The target, a winged helix-turn-helix domain-containing protein from Burkholderiaceae, posed a problem of mixed chemistry. Its site set positively charged side chains among polar and hydrophobic ones, so a binder had to cover the greasy patches while compensating polar groups for the water they lost.

Target sequence: MHRPNDDLPTVARRLTAGKKLLDGVAAAEVAKQMGMAKTTVERYRKLLEQGGLEALRNMSVGGRHSALALADLDWLAEALRASPRDYGFDADGWSNARMRELISRQFGISYSRVYVWQLATRLGVSYRLGRNAH

Starting design, a 94-residue helical minibinder: MTFLELADKYEEKVETGAVRGMSNDELLKALQVFVLAYKKGVIEADDLEELIDDVIDEVKKVNPDAEEELERLFDEAMGQPEEELEEVAKELMQ

Backbone model:
Amino acid sequence: MHRPNDDLPTVARRLTAGKKLLDGVAAAEVAKQMGMAKTTVERYRKLLEQGGLEALRNMSVGGRHSALALADLDWLAEALRASPRDYGFDADGWSNARMRELISRQFGISYSRVYVWQLATRLGVSYRLGRNAH
Amino acid sequence: MTFLELADKYEEKVETGAVRGMSNDELLKALQVFVLAYKKGVIEADDLEELIDDVIDEVKKVNPDAEEELERLFDEAMGQPEEELEEVAKELMQ
Repeated sequence: MHRPNDDLPTVARRLTAGKKLLDGVAAAEVAKQMGMAKTTVERYRKLLEQGGLEALRNMSVGGRHSALALADLDWLAEALRASPRDYGFDADGWSNARMRELISRQFGISYSRVYVWQLATRLGVSYRLGRNAH
Repeated sequence: MTFLELADKYEEKVETGAVRGMSNDELLKALQVFVLAYKKGVIEADDLEELIDDVIDEVKKVNPDAEEELERLFDEAMGQPEEELEEVAKELMQ
């Protein structure tokens, strides 16, 4: 299935909420209409005040555009299947924090917690990060 | 109440600093609600990341060593099947 909307839905959804706020819809009502948390809509309102719809469109939290090459992804997946001790950690189990540190150390990239979980899921190794990480 | 109302309620607890008074069991429930909100599309990944940072920052005001434990609780919540998170939220919505 082609998924142009997977890259767009978050941005499109933000812009729709932003346009409702610009039309004068109260933040609480926008939150209800859009199925969003009220504090998320309040953050959008602050961004609109600072830089309009363009600020809202460009909203980002780190790391997203610094993609790893396929060979680096393969290396990372194999590392997560091995012991953290093989990679210099004083621990028997991986964690989101240890995976973030490994990526930073090996590739010089700082990913967010949530992106690291997404990446681990895509690589099939997220089971190494959860409550039963062994 | 609705799940959206539950999510808003827990976000208010972060904003007001009420999370500082929570036990680890209660903090896990808060993180489970936020993770479920993310998985349901009620909040975005950026929102989840900021909420986690805010929880850690608030709790550290009364327990400076809390970050490692809160990171572990986040991993626990993220690693749970969505069905388990929904059961936790269902009980909290009663």

All structures and binding effects described here were computed, not measured. Every replacement was made in the binder, and the starting design served as the first lead.

## Design 1: E67K + D75N

The predicted effect of E67K + D75N was negative. On helix 4, K67 put a positive charge beside target R113, probably causing repulsion. N75 kept the aspartate's hydrogen bond to the target's N96 backbone and reached that of L129, but lost the bond to W117. Either replacement could have been responsible, and neither was kept.

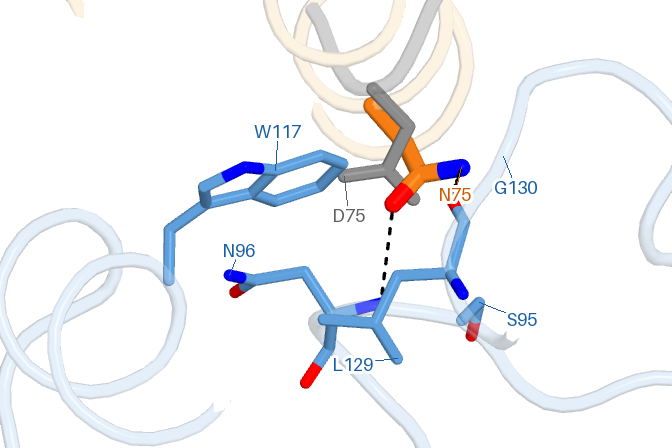
D75N near target S95, N96, W117 and L129, with the old side chain gray, the new one orange and target residues blue. Dashes in these pictures mark polar contacts in a single prediction; the text follows the consensus of the predictions, so the two can differ.

## Design 2: E15R + D53E

With E15R + D53E, computed binding went up, and this design became the current lead. On helix 1, E15 had only grazed target T39, and R15 found no lasting partner. On helix 3, the longer E53 preserved the salt bridge to target R113, which binder E67 now also joined, while binder D8 lost its packing against target K38. Better charge pairing may have helped, but neither replacement was tested alone.

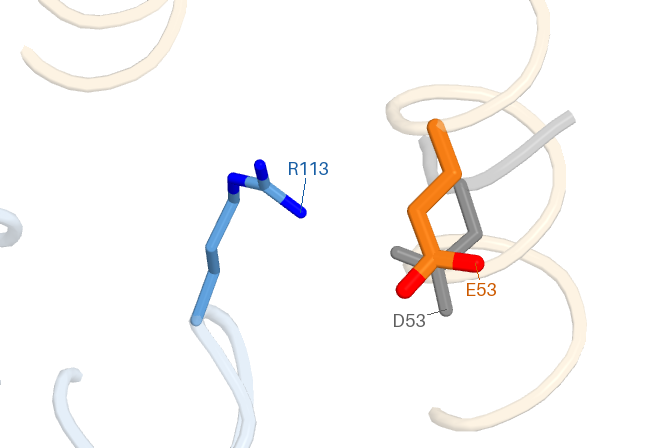
D53E beside target R113.

## Design 3: A30M + E53D

A30M + E53D was predicted to be harmless but no improvement, so the current lead stood. Position 30, on helix 2, made no sustained target contact with either side chain. D53 still paired with target R113, although binder E67 no longer did. Either acid therefore seemed acceptable at position 53.

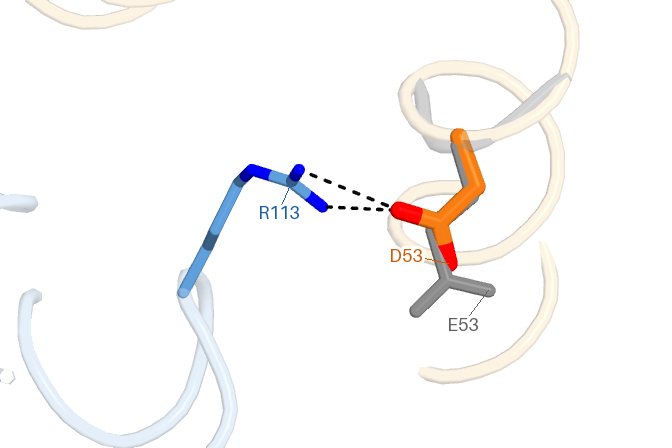
E53D beside target R113.

## Design 4: E71D

The calculation favored E71D, which was carried forward into the current lead. On helix 4, E71 had formed salt bridges with target R100 and R113 while lying against the latter. D71 kept those bridges and added a hydrogen bond to target N96, and binder D75 gained one to N96 too. The shorter side chain apparently placed its carboxylate better within this polar network.

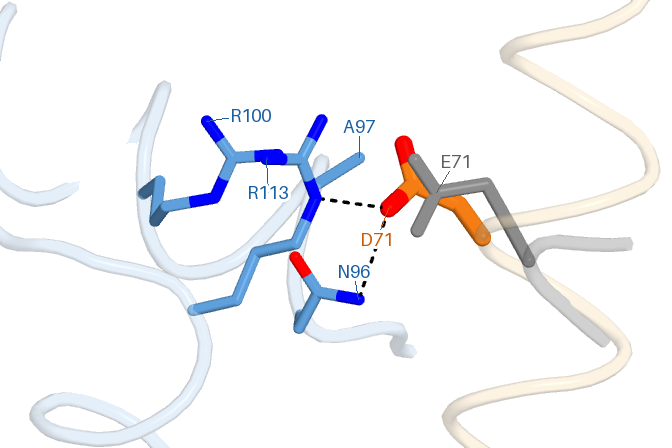
E71D among target N96, A97, R100 and R113.

## Design 5: Y38L + E49L

Y38L + E49L sent computed binding sharply down and was discarded. On helix 2, L38 lost the tyrosine's hydrogen bond to target Q118. On helix 3, L49 still touched target S112 and V114, but could not reproduce the glutamate's salt bridge to R113 or its hydrogen bonds to the R113 and V114 backbone. Hydrophobic contact seemed a poor substitute, though the cost could not be divided between the replacements.

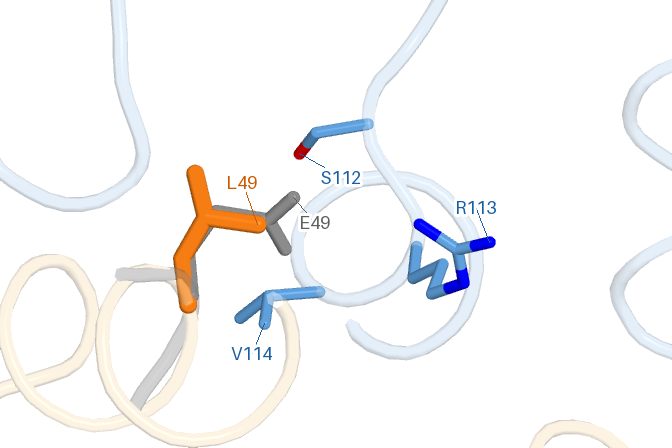
E49L near target S112, R113 and V114.

## Design 6: D75Q + E76D

The helix 4 pair D75Q + E76D was strongly disfavored by the calculation. Q75 reached target L129 and still hydrogen-bonded to N96, but gave up the aspartate's bonds to the N96 backbone and W117. D76 lost only a marginal contact with target N132. Disruption around position 75 was the likelier cause, although it was not isolated.

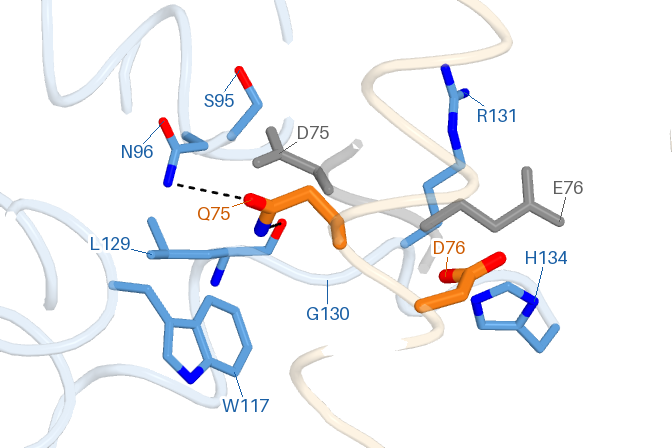
D75Q + E76D near target N96, W117, L129 and R131.

## Design 7: L4G + D71E

L4G + D71E had a negative predicted effect. Glycine removed the hydrophobic contact between helix 1 and target M36. E71 retained the salt bridges to target R100 and R113, but the hydrogen bonds to N96 gained in design 4 disappeared. That reversal plausibly explained some of the decline, leaving the contribution of L4 uncertain.

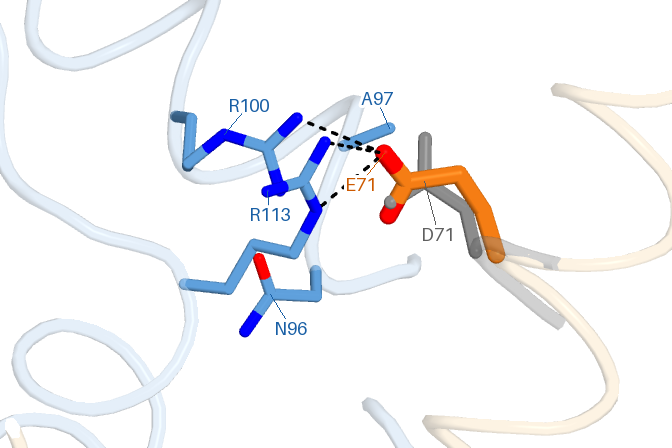
D71E among target N96, A97, R100 and R113.

## Design 8: E67Y

On its own, E67Y was predicted to be harmful. The glutamate's salt bridge to target R113 vanished, the tyrosine made no stable contact in exchange, and binder D71 lost its bond to target N96. An acid appeared to suit this position, although design 3 had lost the same bridge without a net penalty.

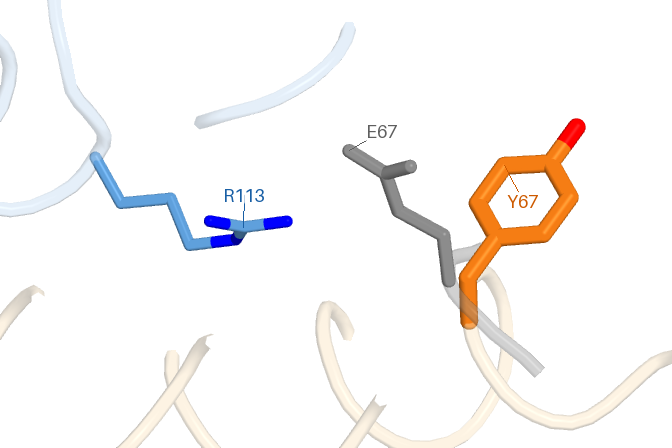
E67Y beside target R113.

## Design 9: L48V + I52M

Computed binding went down steeply with L48V + I52M. Both helix 3 positions kept their target partners, V114 for position 48 and R113 for position 52. Farther away, binder L4 left target M36, and binder E44 lost its salt bridge to target R14. The local contacts did not explain so large a drop, though altered packing may have shifted the binder.

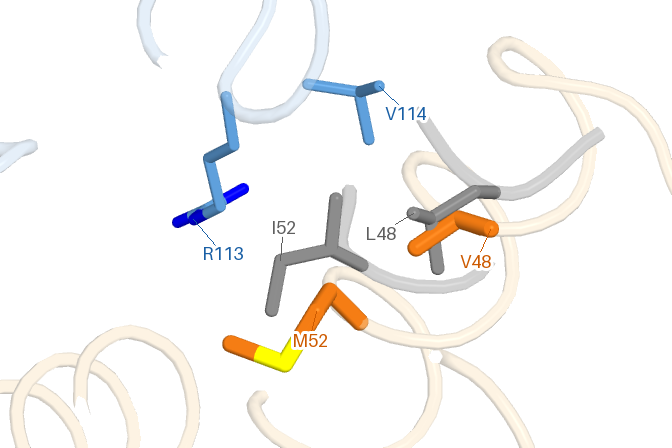
L48V + I52M against target R113 and V114.

## Design 10: E11M + I52M

The calculation disfavored E11M + I52M. On helix 1, E11 had hydrogen-bonded to target T39, whereas M11 rested against target A37. M52 lay along target R113 as the isoleucine had, and binder L4 again left target M36. The lost hydrogen bond might have mattered, but I52M, shared with design 9, was also suspect.

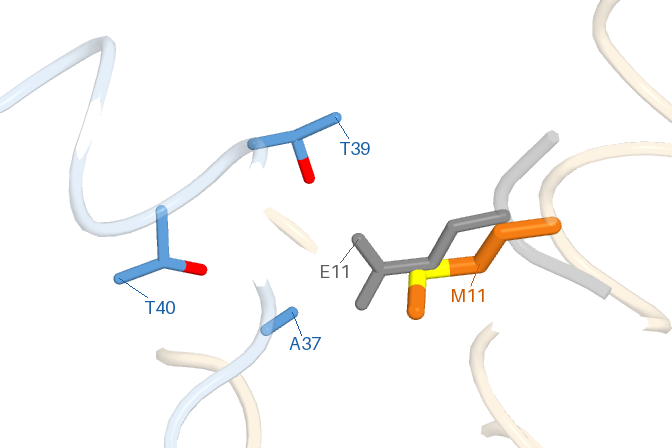
E11M near target A37, T39 and T40.

## Design 11: Y38R + I56Q

For Y38R + I56Q, the predicted effect was negative. R38 lost the tyrosine's hydrogen bond to target Q118 and found no other partner. Q56 made fuller contact with target R113 than isoleucine had, and binder E53 regained a salbridge to R113 that had lapsed in the current lead. Together with design 5, this suggested a role for Y38 without proving one.

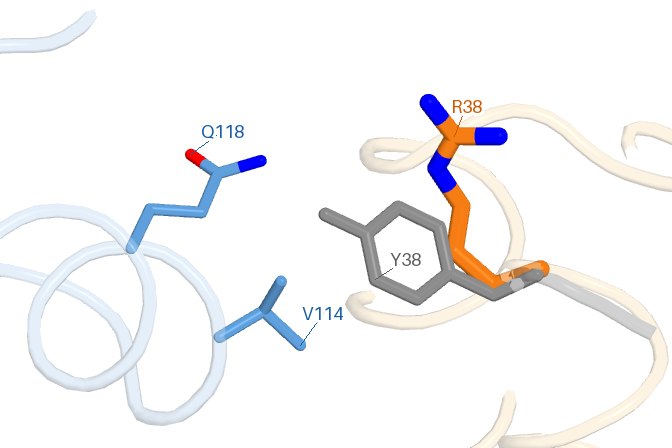
Y38R near target V114 and Q118.

## Design 12: V42W

V42W left computed binding about unchanged and was not adopted. In the loop before helix 3, V42 had nestled against target M36 and A37, with a backbone-to-backbone hydrogen bond to A37. The bulky W42 merely brushed target G35. A new salt bridge between binder D46 and target R64 may have offset those losses.

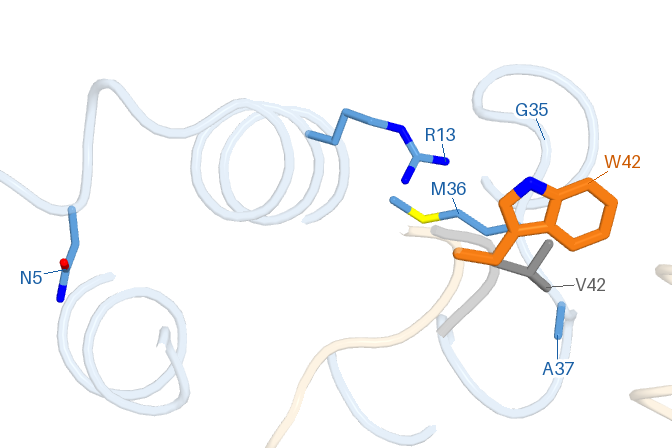
V42W near target R13, G35, M36 and A37.

## Design 13: D8E + D71E

Lengthening two acids with D8E + D71E was predicted to be harmful. On helix 1, E8 kept the current lead's contact with target K38 and added a hydrogen bond to its backbone. E71 again held its salt bridges, while it and binder D75 each lost hydrogen bonding to target N96. This was consistent with a preference for aspartate at position 71.

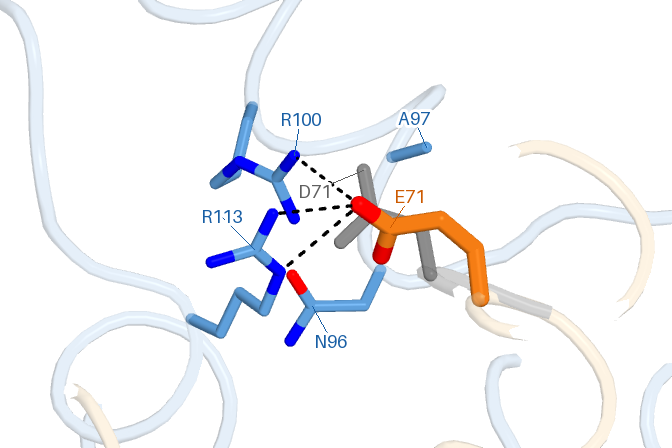
D71E with target N96, A97, R100 and R113.

## Design 14: D8E + L51Y

D8E + L51Y brought computed binding down. E8 traded packing against target K38 for a hydrogen bond to its backbone. On helix 3, L51 had had no regular target partner, while Y51 hydrogen-bonded to target T39. These gains did not explain the outcome. The larger ring may have disturbed the binder's own packing, and binder D71 also lost its bond to target N96.

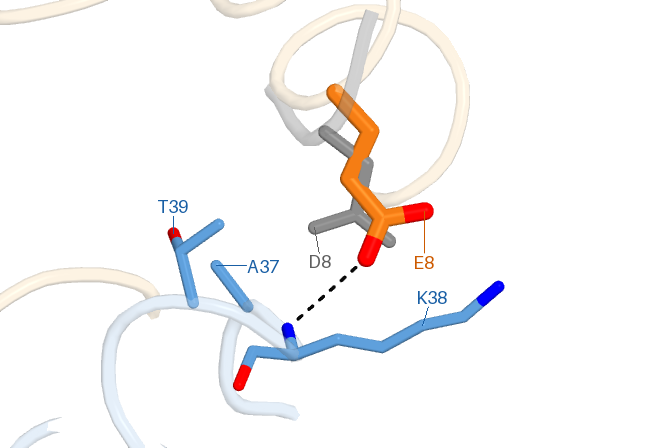
D8E near target A37, K38 and T39.

## Design 15: L48A

The predicted effect of L48A alone was strongly negative. Leucine had sat against target V114, which alanine scarcely reached. Hydrogen bonds from helix 4 to target N96 and W117 were lost too, and new polar contacts from binder E49 and E53 did not compensate. Leucine's hydrophobic bulk probably helped seat the surrounding interface, a reading that also fitted the smaller valine in design 9.

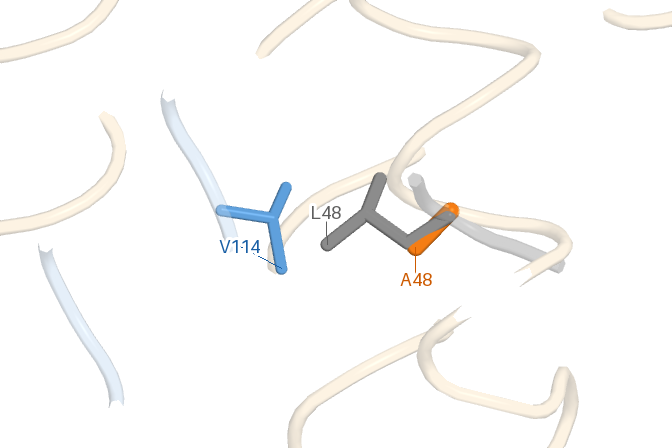
L48A beside target V114.

## Design 16: E11K + E50I

E11K + E50I was neutral in the calculation, and the current lead stayed. K11 lost the hydrogen bond to target T39, and I50, on helix 3, lost the salt bridge to target R43. Both interactions thus appeared dispensable, which weakened the case for blaming design 10 on the T39 bond.

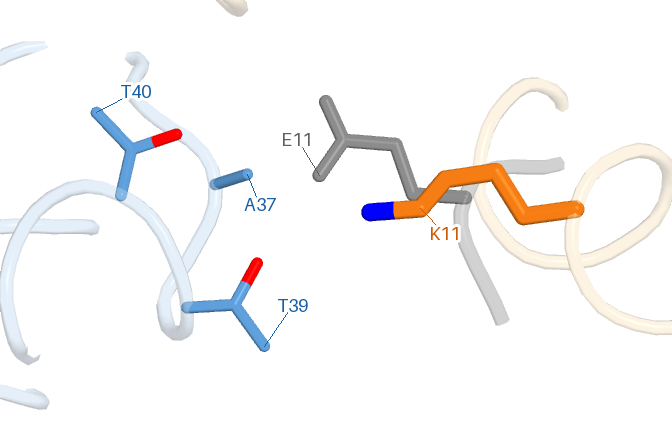
E11K near target A37, T39 and T40.

## The best design and what the target wants

Design 4 was the best overall, carrying E15R + D53E + E71D. Its predicted binding was far better than that of the starting design, and its interface was modelled with confidence.

Final sequence: MTFLELADKYEEKVRTGAVRGMSNDELLKALQVFVLAYKKGVIEADDLEELIEDVIDEVKKVNPDAEEELDRLFDEAMGQPEEELEEVAKELMQ

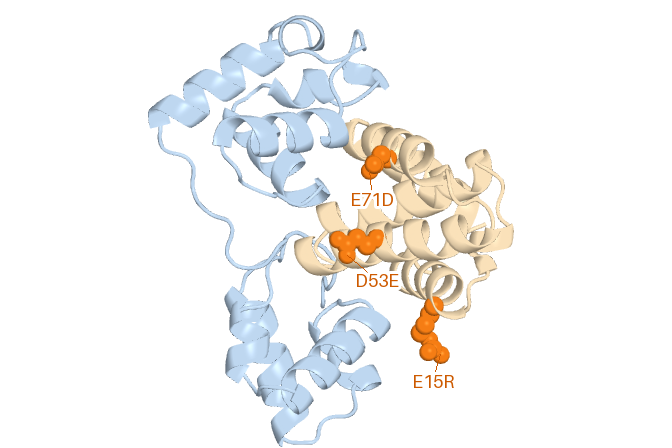
The final complex, with the target pale blue, the binder pale orange and side chains that differ from the start shown as orange spheres.

The predictions favor a binder that places acids precisely around the target's arginines. The clearest preference is for aspartate over glutamate at binder position 71, where it links target R100, R113 and N96. They also favor E67 near target R113 and, on the evidence of paired replacements, E49 against the target's R113 and V114 backbone, D75 at target N96 and W117, and Y38 at target Q118. Amid these polar contacts, binder position 48 is predicted to need leucine's bulk against target V114, and isoleucine looks safer than methionine at 52.

The calculations argue against shrinking L48, lengthening or neutralizing the central acids, and putting a positive charge beside target R113. Binder positions 11, 30, 42, 50 and 53 appear more tolerant. Extra hydrogen bonds elsewhere did not reliably raise computed binding, so the predictions favor preserving the fit around target N96, R113 and V114 first.